Nanobody variants against a Mannheimia TusA family protein

The target is a TusA family sulfurtransferase from the bacterium Mannheimia. Its binding site centres on the N-terminal strand, with a helix and neighbouring strands and loops alongside.

Target sequence: MKYSLDLTGYSCPLPLLMAKKAMTDLKKGDYLTILLNKQSSLADFELLAQEQSWIVEIIEQAVENRVNFTK

Starting nanobody (VHH) sequence: QVQLVESGGGLVQAGGSLRLSCAASGRTLSNYNMGWYRQAPGKQRELVAAITSIGLPIYGDFVKGRFTISRGNAKNTVYLQMNSLSVEDTAVYYCAATRQKSGMGVPVDAEDMDYWGQGTQVTVSS

This is the structural model for those sequences.
């Protein structure tokens, strides 16, 4: 199942904590797209994915960045 | 059983506004995500807006700040305020709901919705 979460209105450390909470109770193969403002650290999301063994894709765009997690 | 009933559709001139409402009955939807999808003739049903039970909204890219989703205090009603309408917004608009399974994420694919309304026609004339 594919999910989306808009975190462009939040600042560190909230986006990372909220993304981790959103991934809670998701099943193997579920997918989450996270929208982030340009001030949020993409490296922190890559590290979270590595620690949790999630697949991560980073998409940088002009106004916002997107992080896609697969569980 | 849950029943979703849309209202507020109709004919409007380009640049105009409409407010859609969706009322749920049959059970309390306080732990459900609710949202709006639309389908124009010959196109796939696409996400317009959705909102979690805790009020976190998401919008389709084509919305571009023109639409606002909101949820009534009892959480069984969802509204879509549509401003700056254009002919490309002409479609049948469907209310949908699905049980909240993520902590905060909103399901985006139409195939993952548990309940659908009958749809309300929105027609934008030039």

Numbering is sequential along each chain rather than by an antibody scheme. All structures and binding outcomes here are computed, and none is measured in the lab.

The starting binder engages mainly through CDR3, which holds every mutated position except 56, in CDR2. Each variant is made from the current lead, initially the starting design, and its mutations carry forward only if it takes over as lead.

1. Q: Is complex formation predicted to be favoured or disfavoured by Pro107→Leu? A: Disfavoured. Pro107 rests against target Met1 and Tyr3, whereas the leucine variant cannot be placed reliably. Proline restricts the backbone, so its ring may shape the loop as well as provide contact.

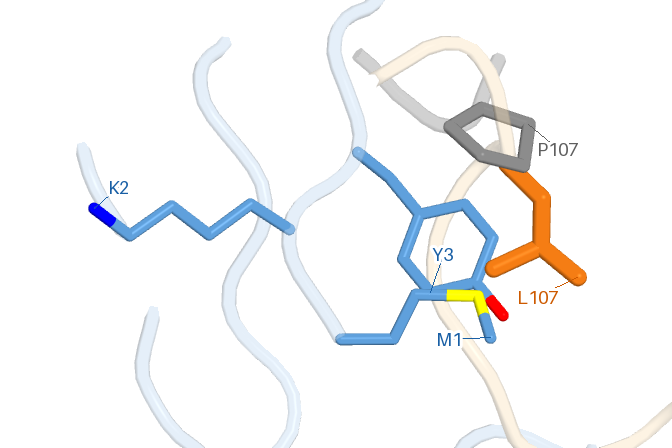
Pro107→Leu is laid onto the earlier pose, with the old side chain gray, the new one orange and target Met1, Lys2 and Tyr3 blue. Here and below, any dashes link polar atoms that lie close in one sampled model; the discussion ignores those that don't recur across predictions.

2. Q: What happens to predicted binding when the binder carries Met104→Val? A: It probably deteriorates. Met104 lies against target Leu5 and Met18, and valine yields no dependable pose. A short, branched side chain may lack the reach to span strand and helix.

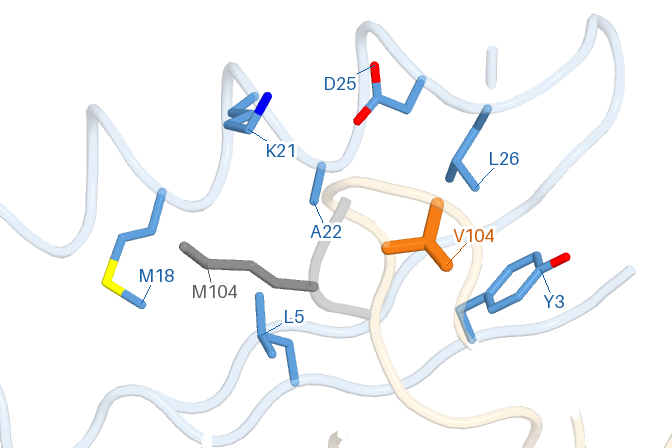
Met104→Val is shown near target Leu5, Met18, Lys21 and Ala22.

3. Q: Relative to the current lead, is the Met104→Trp variant a tighter or a looser predicted binder? A: Looser. Methionine's fit against target Leu5 and Met18 gives way to an uncertain placement. Hydrophobicity alone seems insufficient, and the rigid indole may be too bulky.

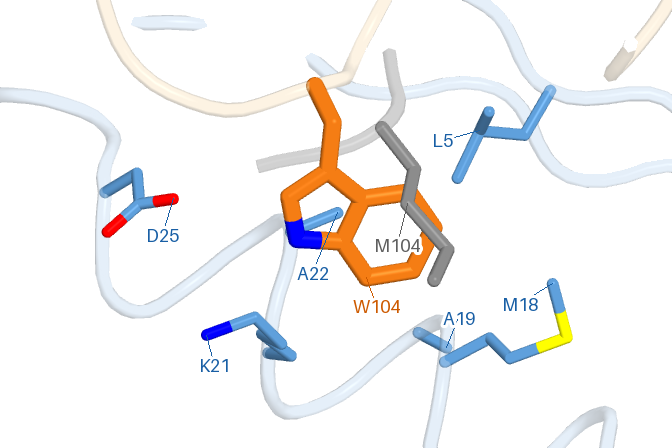
Met104→Trp is shown near target Leu5, Met18 and Lys21.

4. Q: Do Lys101→Ile, Val106→Glu and Asp112→Met together favour or disfavour modelled complex formation? A: They disfavour it. In the lead, Lys101 grazes target Met1, Tyr3 and Asp25, Val106 shares a backbone hydrogen bond with target Ser4, and Asp112 leans on target Met1. The variant has no trustworthy pose. Glutamate may suit strand pairing less than valine does, but its effect is not isolated.

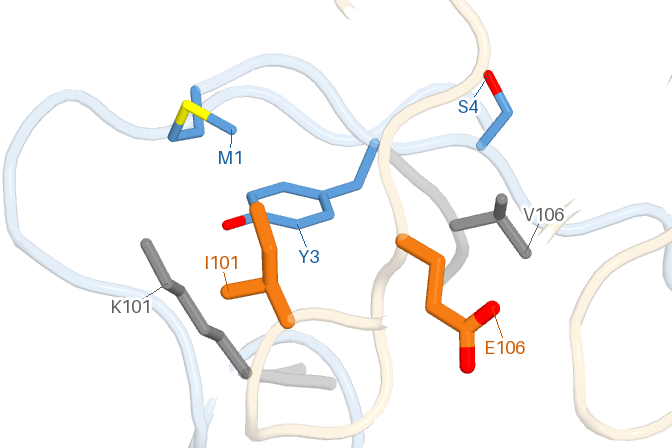
Val106→Glu and Lys101→Ile appear with target Met1, Tyr3 and Ser4.

5. Q: How is binding expected to respond to Val106→Ile? A: It probably improves, and this variant becomes the current lead. Both residues make the same backbone hydrogen bond with target Ser4, so the contacts do not explain the gain. Isoleucine keeps the β-branching that suits an extended strand and adds nonpolar surface.

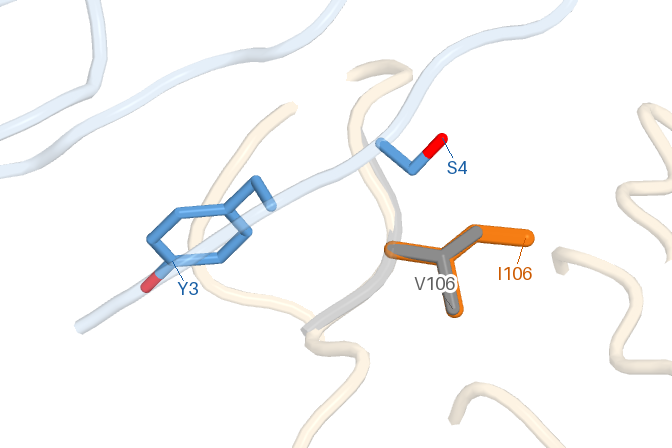
Val106→Ile appears beside target Tyr3 and Ser4.

6. Q: Is the variant with Met104→Phe, Gly105→Leu and Val108→Ile predicted to bind more tightly or more loosely than the current lead? A: More loosely. In the lead, Met104 meets target Leu5, Met18 and Lys21, Gly105 skims target Tyr3, Ser4, Leu5, Ala22 and Leu32, and Val108 pairs backbones with target Lys2. No reliable arrangement emerges afterwards. Leucine might crowd the space around position 105, though any of the three mutations could be responsible.

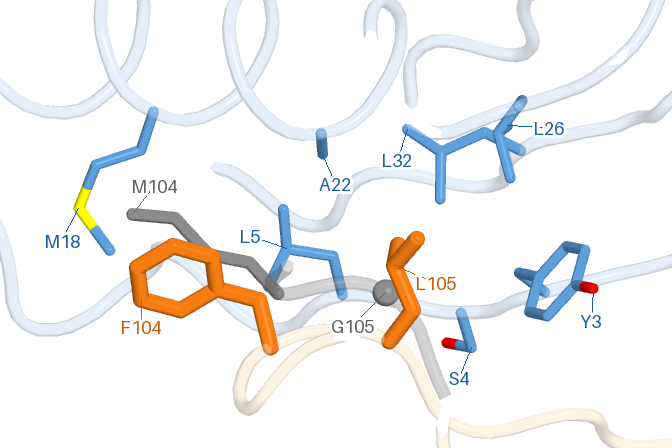
Met104→Phe and Gly105→Leu are drawn among target Tyr3, Leu5, Met18 and Leu32.

7. Q: Is computed complex formation favoured or disfavoured by Gly105→Ala? A: Strongly favoured, making this the current lead. Where glycine makes only glancing contacts, alanine settles against target Tyr3. Binder Ser102 gives up its contact with target Tyr3 and its hydrogen bond to the backbone of target Ala22, and meets target Asp25 instead. The added methyl plausibly fills a small gap while making the loop less flexible.

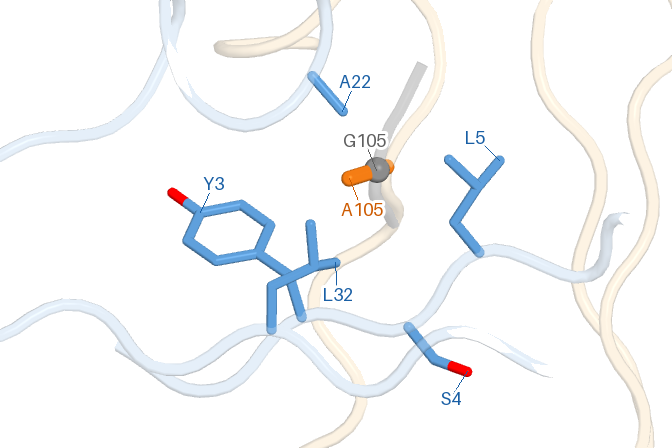
Gly105→Ala is drawn among target Tyr3, Leu5, Ala22 and Leu32.

8. Q: What happens to modelled binding with Leu56→Lys, Pro107→Leu and Asp109→Gln? A: It probably deteriorates sharply. In the lead, Leu56 contacts target Tyr10, Pro107 contacts target Met1 and Tyr3, and Asp109 brushes target Lys2. The variant's placement is unresolved. Pro107→Leu is unfavourable alone in variant 1, and a charge at position 56 may add to the cost.

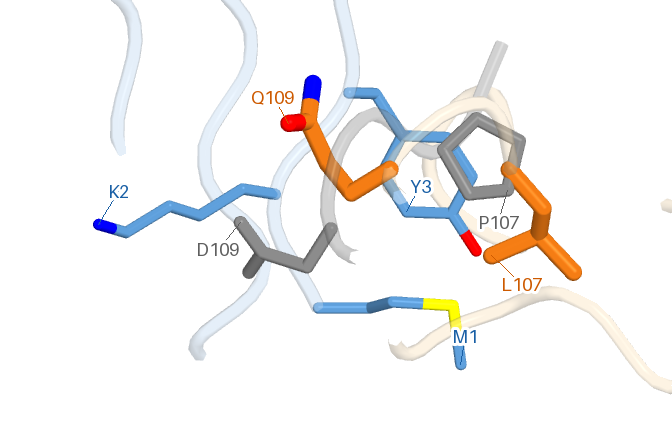
Pro107→Leu and Asp109→Gln are laid onto the earlier pose beside target Met1, Lys2 and Tyr3.

9. Q: Do Met104→Phe, Ala105→Gly and Pro107→Ile make a tighter or a looser predicted binder than the current lead? A: Far looser. The lead sets Met104 against target Leu5, Met18 and Lys21, and both Ala105 and Pro107 against target Tyr3. The variant finds no convincing pose. Losing the helpful methyl and the proline ring could account for this, so phenylalanine cannot be judged separately.

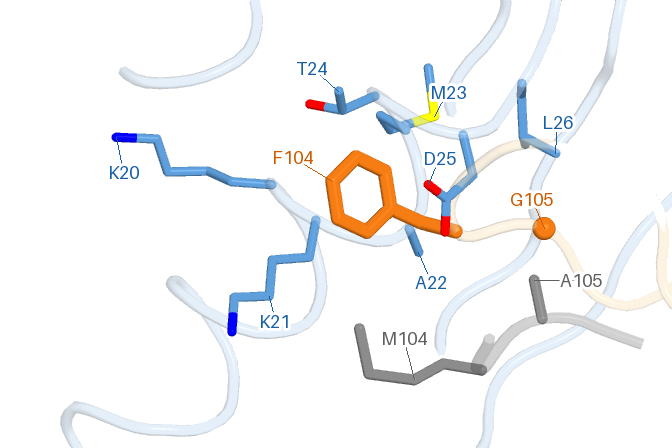
Met104→Phe and Ala105→Gly are laid onto the earlier pose near target Lys21, Ala22 and Asp25.

10. Q: Is complex formation expected to be favoured or disfavoured by Asp109→Leu? A: Disfavoured. Aspartate only brushes target Lys2, while leucine makes fuller contact with it. Losing a negative charge near that lysine, or exposing a greasy side chain to water, may outweigh the added packing.

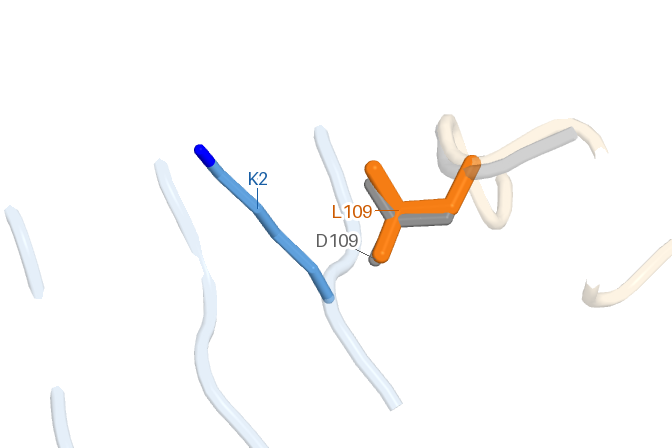
Asp109→Leu is shown beside target Lys2.

11. Q: What becomes of predicted binding with Leu56→Phe, Met104→Glu and Pro107→Gly? A: It probably deteriorates. The binder shifts, and position 56 leaves target Tyr10 for target Thr33, Ile59, Arg66 and Asn68. Glu104 and Gly107 make only faint contacts where their predecessors pack. Binder Leu47 and Ile54 gain contacts, but binder Ile58 leaves target Ser4 and Leu5, and binder Asp61 loses its salt bridge to target Arg66. The new contacts apparently fail to repay these losses.

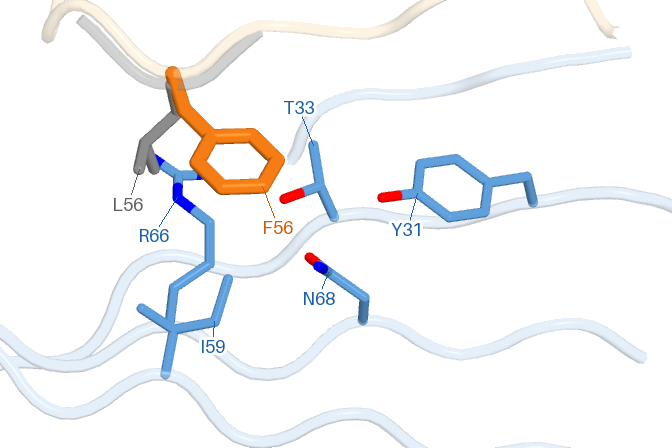
Leu56→Phe is shown with the old binder laid onto the new pose, near target Thr33, Ile59, Arg66 and Asn68.

12. Q: Against the current lead, is modelled binding tighter or looser with Ser102→Thr, Met104→Val and Ala105→Leu? A: Much looser. The original residues touch target Asp25, the target patch around Met18, and target Tyr3, respectively. Their replacements cannot be positioned with confidence. Valine at 104 is unfavourable alone in variant 2, and leucine may overfill the space that suits alanine.

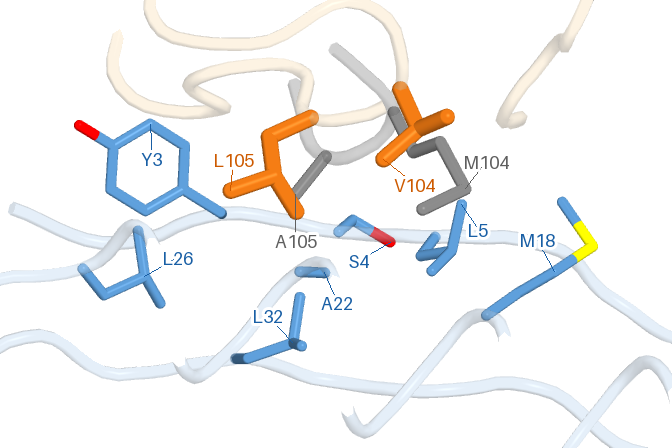
Ala105→Leu and Met104→Val appear among target Tyr3, Leu5, Met18 and Leu32.

13. Q: Does Met104→Asp favour or disfavour predicted complex formation? A: It disfavours it. Methionine nestles against target Leu5, Met18 and Lys21, while aspartate scarcely reaches target Ser4, Leu5 and Met18. A short, charged side chain is probably a poor match for this largely nonpolar patch.

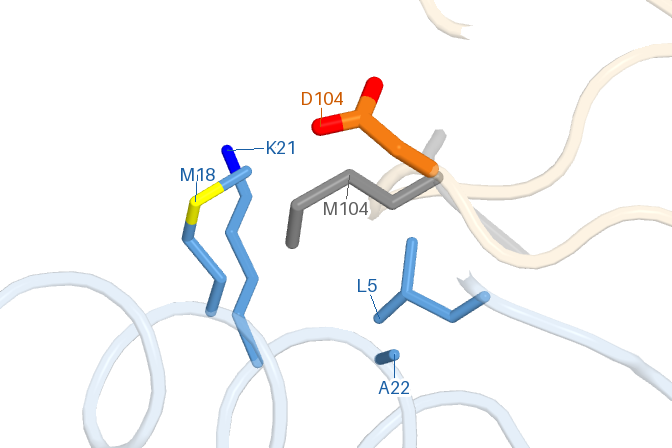
Met104→Asp appears near target Leu5, Met18 and Lys21.

14. Q: What happens to computed binding when the binder carries Lys101→Val, Ile106→Thr and Val108→Arg? A: It probably deteriorates greatly. Position 101 stays in light contact, and the backbone bonds from 106 and 108 to target Ser4 and Lys2 persist. Arg108 adds a hydrogen bond to target Ser4 but loses valine's packing against target Lys2, while binder Gly103 loses its backbone bond to target Asp25. Repulsion between arginine and that lysine, or greater polarity at 106, may contribute.

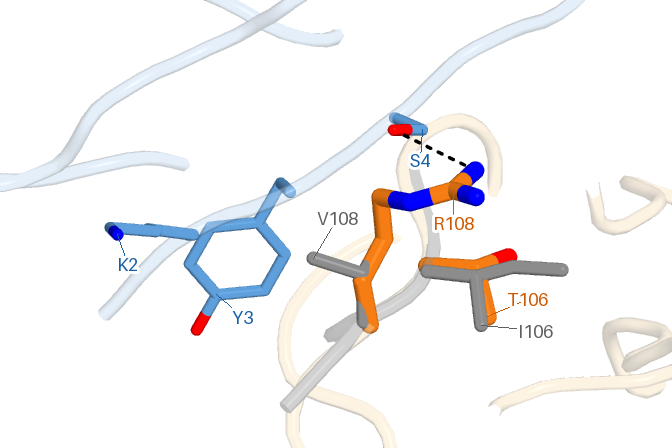
Val108→Arg and Ile106→Thr are drawn along target Lys2, Tyr3 and Ser4.

15. Q: Relative to the current lead, is the Ile106→Ser variant expected to be a tighter or a looser binder? A: Far looser. Isoleucine pairs backbones with target Ser4, whereas serine leaves the pose undetermined. Although that bond uses only main-chain atoms, a nonpolar, β-branched side chain may be what holds the backbone in shape.

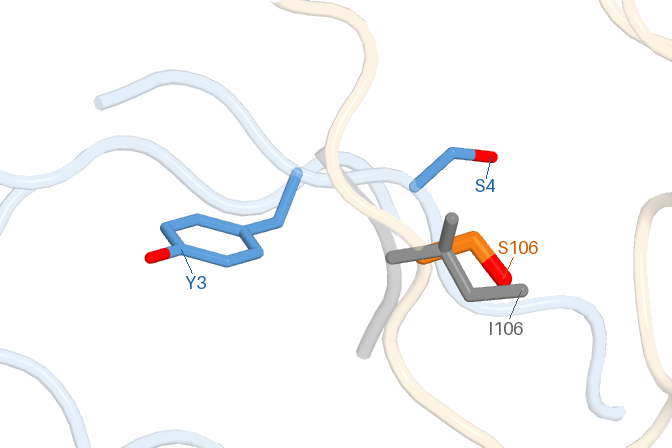
Ile106→Ser is drawn beside target Tyr3 and Ser4.

16. Q: Is modelled complex formation favoured or disfavoured by Leu56→Met, Ser102→His and Met104→Phe? A: Favoured, and the variant becomes the current lead. Met56 keeps leucine's contact with target Tyr10 and also reaches target Met18. His102 replaces serine's packing against target Asp25 with a backbone hydrogen bond. Phe104 gives up methionine's packing and only grazes target Ser4, Leu5 and Asp25. Binder Lys101 and Val108 gain contacts with target Asp25 and Tyr3, respectively. Met56 may compensate for the contact lost at 104, but no single mutation can be credited.

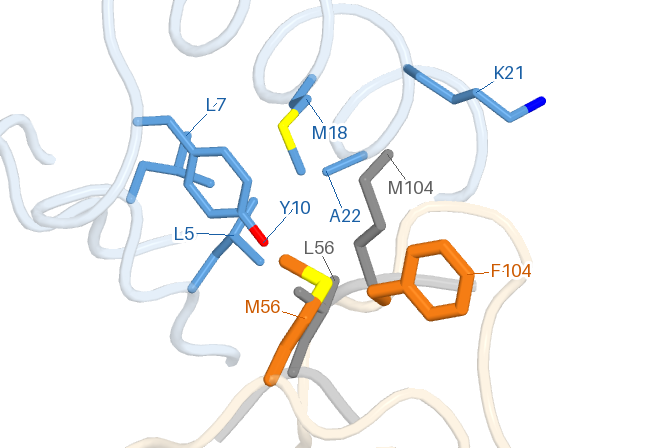
Met104→Phe and Leu56→Met are shown with target Leu5, Tyr10, Met18 and Lys21.

Variant 16 is the best design overall, with predicted binding far better than the start. It carries Leu56→Met, Ser102→His, Met104→Phe, Gly105→Ala and Val106→Ile.

Final sequence: QVQLVESGGGLVQAGGSLRLSCAASGRTLSNYNMGWYRQAPGKQRELVAAITSIGMPIYGDFVKGRFTISRGNAKNTVYLQMNSLSVEDTAVYYCAATRQKHGFAIPVDAEDMDYWGQGTQVTVSS

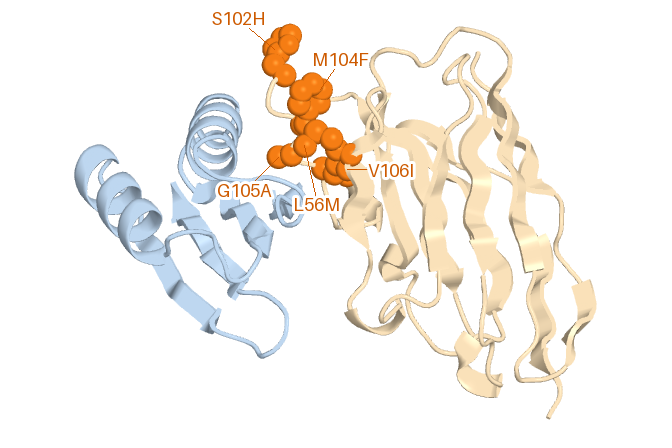
The final complex shows the target in pale blue and the binder in pale orange, with side chains that differ from the start as orange spheres.

The predictions favour a binder whose CDR3 pairs with the target's N-terminal strand, with Ile106 and Val108 bonded to the backbones of target Ser4 and Lys2. They prefer a small alanine at 105 against target Tyr3, a nonpolar, β-branched residue at 106, proline at 107 and aspartate over leucine at 109. Around this core, the backbone at binder positions 102 and 103 engages target Asp25, binder Ile58 covers target Ser4 and Leu5, and binder Asp61 forms a salt bridge with target Arg66.

Position 104 suits methionine, or phenylalanine when accompanied by binder Met56 and His102. The predictions argue against valine, tryptophan or aspartate there, serine at 106 and leucine at 107. Leucine at 105, lysine at 56 and arginine at 108 also look risky, though that evidence comes only from combined mutations.